# Shaping a nanobody against a Hyphomicrobium copper-binding protein

The starting design is a nanobody that sits across strands and loops of its target, a plastocyanin/azurin family copper-binding protein from Hyphomicrobium.

Target: MPKIKLSVVLVGLLQFALTAPTSAGEIARVTINQLAFSPSDIEAKVGDTVEWINGDFIDHTATAKTGEWDVTIVAGHSAQLRLTRAGSFSYFCRVHPNMTGTINVVAN

Starting nanobody: QVQLQESGGGSVQAGGSLKLSCAASGRTSSTYNMGWFRQAPGQDREFVATIYWSGNTYYADSVKGRFTISRDNAKNTGYLQMNSLKPEDTAVYYCAAAQLLSGSTVRFEHYWGQGTQVTVSS

Numbering is sequential along each chain, not by an antibody scheme. The binder's F37, F47, A96, A98 and H110 surround target F57. In CDR2, Y52 lies against target Q34, L35 and D56, while CDR3's F108 covers target T31, N33 and G55. Every structure and outcome here reflects how a prediction model sees the interface, not a laboratory measurement.

## Round 1

What does T to Y at position 105, in CDR3, do? Predicted affinity is lower. Threonine only grazes target R29, and the larger tyrosine finds no lasting partner, so its ring appears to add nothing.

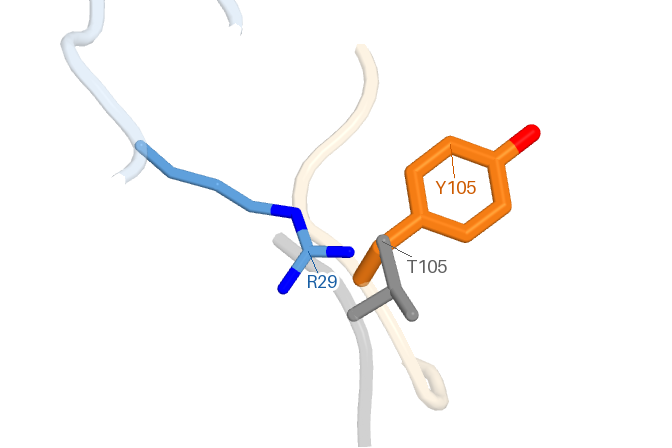
T to Y at position 105 near target R29, with the old side chain gray, the new orange and the target blue. Here and below, any dashes link polar atoms that lie close in one sampled model; some don't hold up in repeat predictions, and the text doesn't count them.

## Round 2

What about Y to Q at position 52 and A to G at position 98? The design is far less likely to bind, by the model, which cannot place it reliably. Gone are the tyrosine that hydrogen-bonds to target D56 and the methyl against target F57; either loss could be responsible.

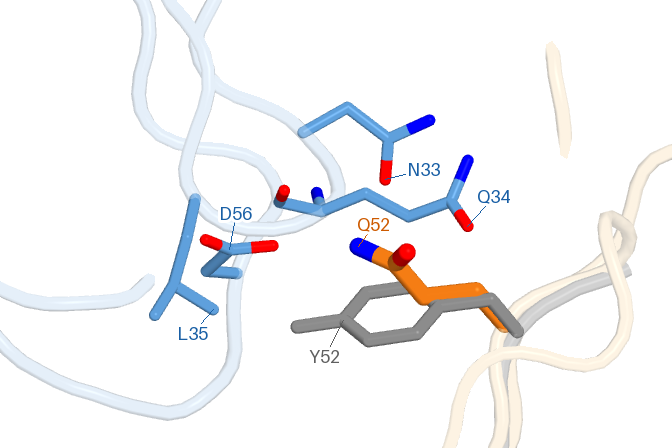
Y to Q at position 52, overlaid on the earlier pose, with target Q34, L35 and D56.

## Round 3

How does G to L at position 35, in CDR1, fare? Predicted affinity is much lower, with no dependable pose. Glycine just brushes target F57, so leucine probably takes space that ring needs.

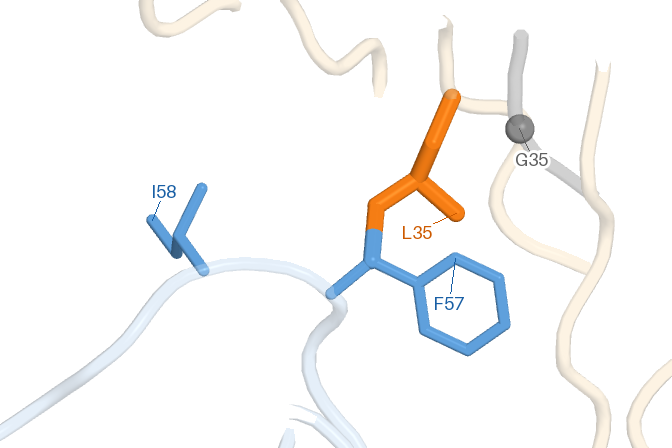
G to L at position 35, with target F57 and I58.

## Round 4

And G to D at position 35 with T to N at position 50, in CDR2? This variant is predicted to bind far more weakly, and its placement is uncertain. Both original residues border target F57. Charged or larger polar groups may suit that nonpolar ring poorly, though the two effects cannot be separated.

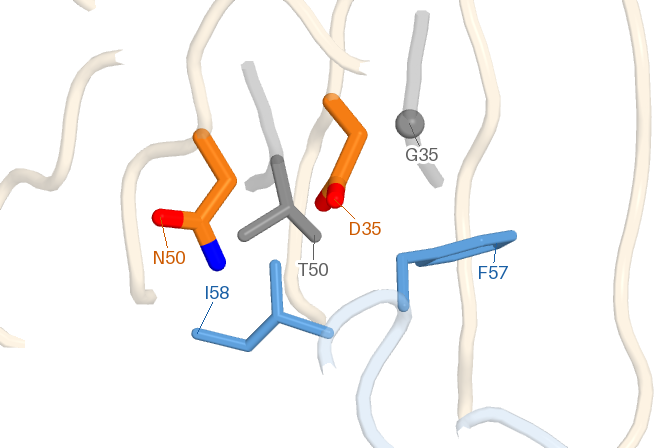
G to D at position 35 and T to N at position 50, with target F57 and I58.

## Round 5

What follows from Y to R at position 52 alone? Binding becomes much less likely, by the model, and no clear pose emerges. Although target D56 offers an opposite charge, flexible arginine apparently cannot replace a ring lying against target Q34 and L35.

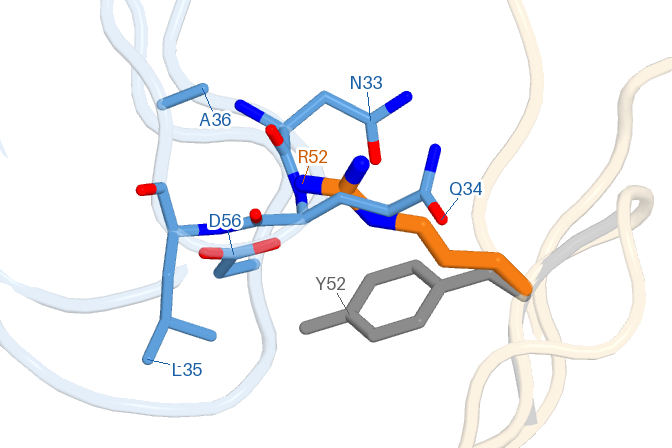
Y to R at position 52, overlaid on the earlier pose, with target Q34, L35 and D56.

## Round 6

What if CDR3 takes A to R at position 98 and H to F at position 110? Predicted affinity is about the same, so the baseline stays. Arginine still touches target F57 and hydrogen-bonds to the backbone of G55 and D56. Phenylalanine, however, loses histidine's contact with F57 and hardly reaches target G76, so gains and losses may cancel.

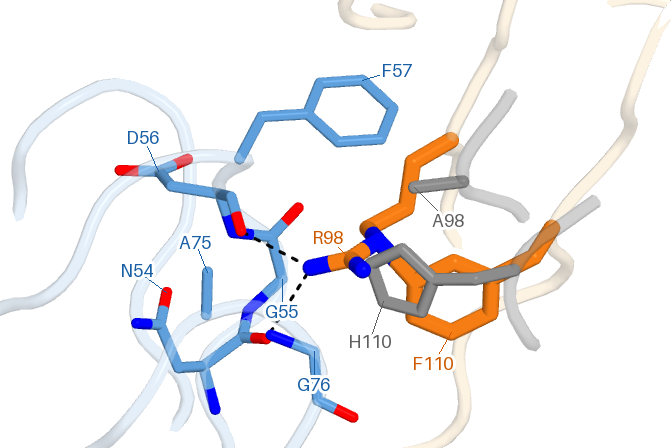
A to R at position 98 and H to F at position 110, with target G55, D56, F57 and G76.

## Round 7

How does H to F at position 110 do with N to S at position 56, in CDR2? The pair is predicted to bind more tightly and becomes the baseline. Phenylalanine keeps histidine's contacts with target F57 and G76 and adds G55, while binder V106 meets target R29. Binder positions 54 and 56 lose hydrogen bonds to target Q34. Added packing may outweigh that, but neither substitution is tested alone.

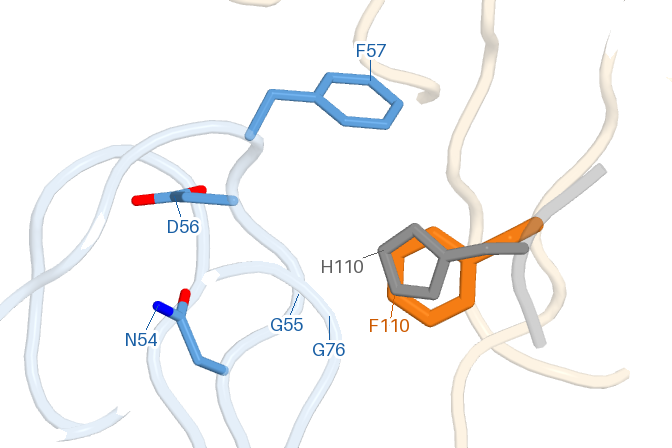
H to F at position 110, with target G55, F57 and G76.

## Round 8

What comes of A to Y at position 98? Predicted affinity falls steeply, leaving no trustworthy pose. Alanine fits against target F57. Since long, flexible arginine is tolerated in round 6, the likely problem is tyrosine's rigid bulk.

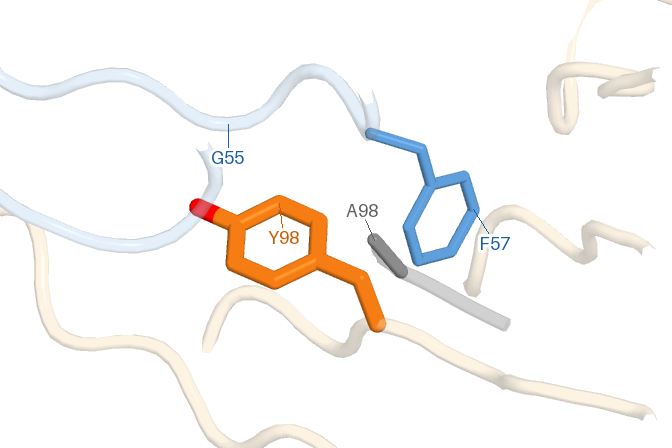
A to Y at position 98, with target G55 and F57.

## Round 9

And next door, A to V at position 97? Predicted affinity is higher, and valine joins the baseline. Both residues only skim target F57, suggesting an indirect effect on loop shape. Binder N33 moves its hydrogen bond from target N33 to Q34, which also bonds to the backbone of binder W53, and binder Y52 gains a hydrogen bond to target D56.

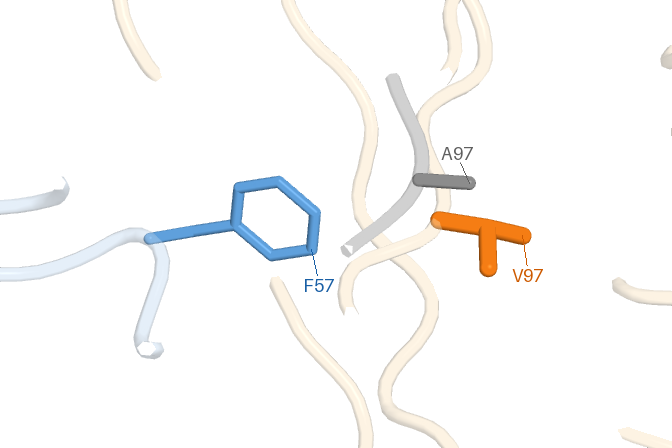
A to V at position 97, with target F57.

## Round 10

Where do G to N at position 35 and Y to I at position 52 lead? By the model, this design is far less likely to bind, and it has no settled placement. Asparagine may crowd target F57, while isoleucine cannot reproduce tyrosine's hydrogen bond to target D56.

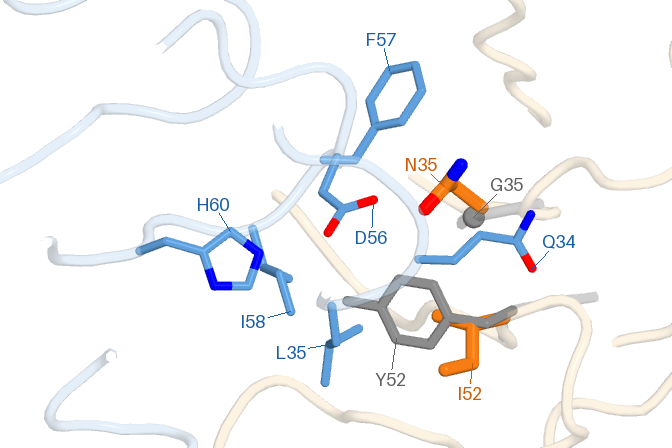
Y to I at position 52 and G to N at position 35, with target L35, D56 and F57.

## Round 11

What about Y to F at position 52 with S to N at position 56? Weaker binding is predicted. Phenylalanine rests against target Q34, L35, D56 and I58 but lacks the hydroxyl for bonding to D56. That loss is a plausible cause, although the reversal at position 56, which skims target L35 either way, may contribute.

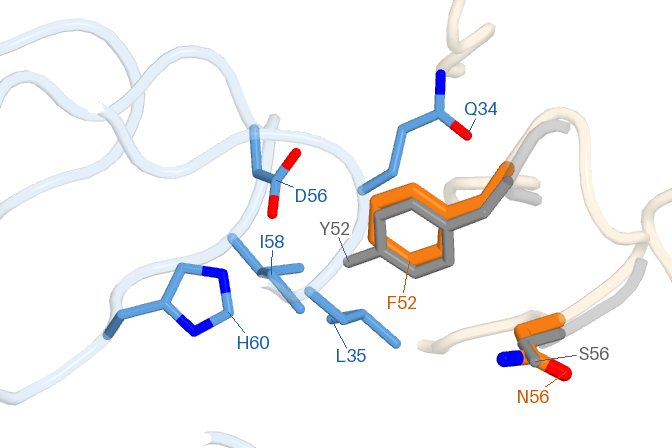
Y to F at position 52 and S to N at position 56, with target Q34, L35 and D56.

## Round 12

How do G to A at position 35 and T to I at position 105 compare with the baseline? Predicted affinity is lower. Alanine presses on target F57 while binder N33 and T50 lose their packing there, hinting that even a methyl disturbs the pocket. Position 105 stays marginal to target T31, and its share is unknown.

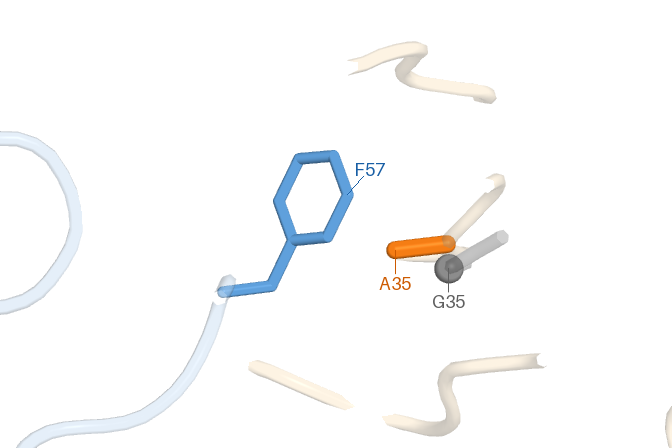
G to A at position 35, with target F57.

## Round 13

What if CDR1 takes Y to S at position 32 and M to F at position 34? The variant is predicted to bind more weakly. Serine loses a faint contact with target Q34, and position 34 still scarcely meets target F57. Binder N33 and W53 lose hydrogen bonds to Q34, perhaps because the loop shifts.

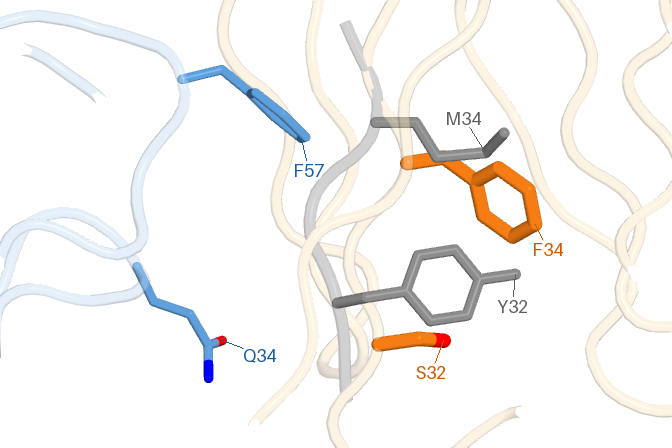
M to F at position 34 and Y to S at position 32, with target Q34 and F57.

## Round 14

What does N to H at position 33, also in CDR1, bring? Predicted affinity is essentially unchanged, and asparagine stays. Histidine trades a hydrogen bond to target Q34 for bonds to target D56 and the G55 backbone. Binder Y52 loses a bond to D56, possibly offsetting the gain.

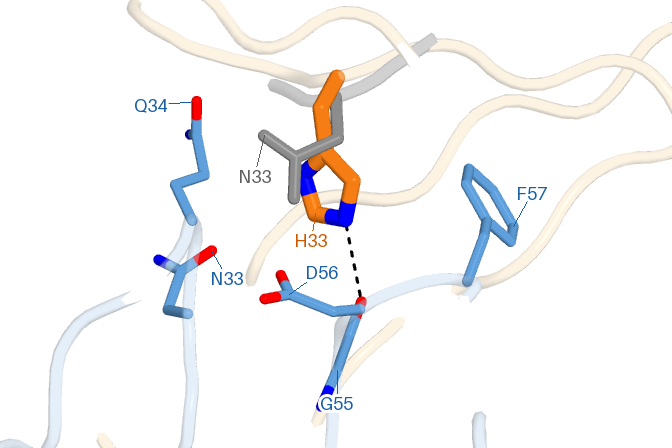
N to H at position 33, with target Q34, G55, D56 and F57.

## Round 15

And T to G at position 31, in CDR1, with L to A at position 100, in CDR3? The model finds binding less likely. Position 31 still grazes target Q34, alanine loses leucine's light touch on target N33, and binder N33 stops packing against target F57. Smaller side chains may leave the loops less well supported.

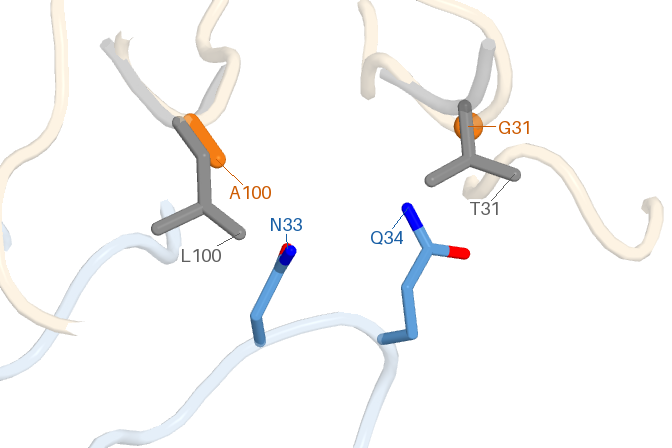
T to G at position 31 and L to A at position 100, with target N33 and Q34.

## Round 16

What happens with T to L at position 28, in CDR1, and F to Y at position 108? Predicted affinity is higher, and both enter the baseline. Position 28 has no steady target contact before or after. Tyrosine keeps target T31 and G55 but gives up N33 and I53. Binder S54 and S56 gain hydrogen bonds to target Q34, while binder N33 switches back to target N33. These mixed changes do not clearly explain the gain.

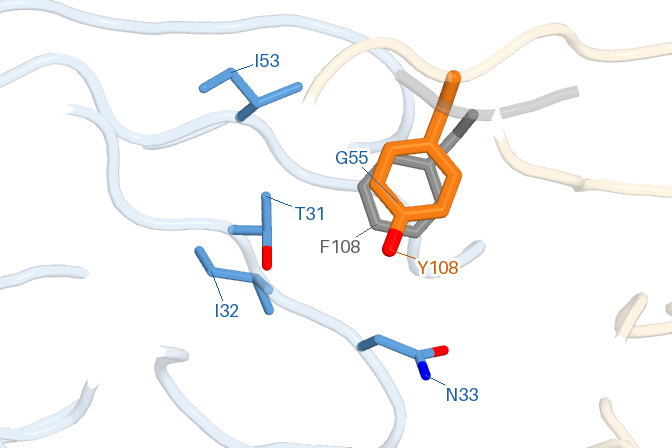
F to Y at position 108, with target T31, N33, I53 and G55.

## Round 17

How do Y to H at position 108 and F to V at position 110 fare? Far weaker binding is predicted, without a reliable pose. The original rings together cover target T31, G55, F57 and G76, and smaller replacements probably cannot span that surface.

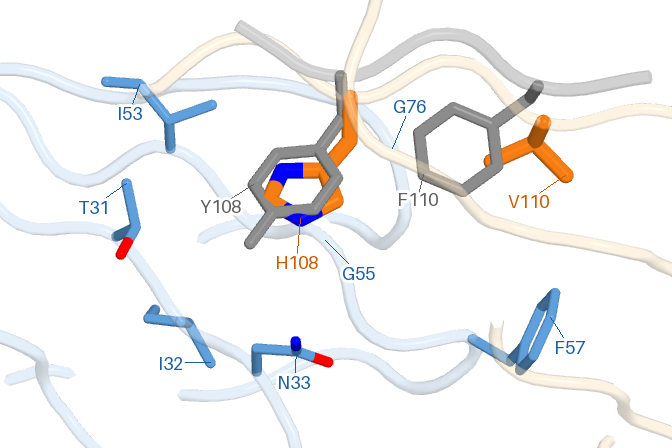
Y to H at position 108 and F to V at position 110, with target T31, G55, F57 and G76.

## What does this target want?

The best design comes from round 16. It carries L28, S56, V97, Y108 and F110, has a confidently modelled interface, and is predicted to bind far more tightly than the start.

Final nanobody: QVQLQESGGGSVQAGGSLKLSCAASGRLSSTYNMGWFRQAPGQDREFVATIYWSGSTYYADSVKGRFTISRDNAKNTGYLQMNSLKPEDTAVYYCAVAQLLSGSTVRYEFYWGQGTQVTVSS

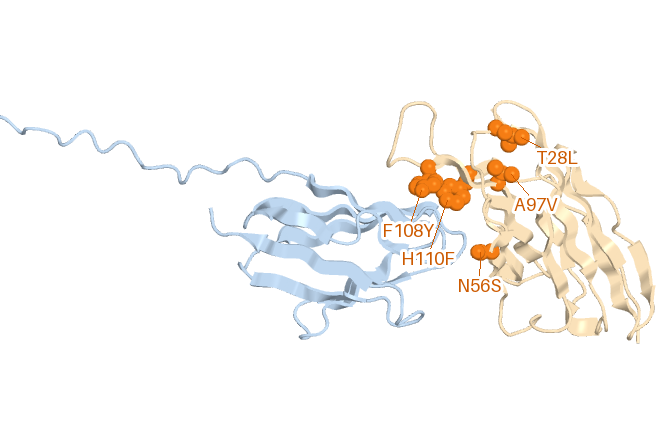
The final complex, with the target pale blue, the binder pale orange and side chains that differ from the start as orange spheres.

The predictions favor a nonpolar pocket for target F57, lined by binder F37, F47, A96, A98 and F110, with glycine at position 35 leaving room and valine at position 97 apparently helping indirectly. They favor tyrosine at position 52, offering both a ring for packing and a hydroxyl for target D56, and large aromatics at positions 108 and 110.

Polar contacts surround this core in the final model. Binder N33 hydrogen-bonds to target N33, binder S54 and S56 to target Q34, and binder Y58 to target H96. Binder R107 forms a salt bridge with target E51, though it lies near the like-charged target R29.

Designs that enlarge position 35, replace Y52, put a rigid ring at position 98 or shrink positions 108 and 110 together all have lower predicted affinity, so those are the changes to avoid.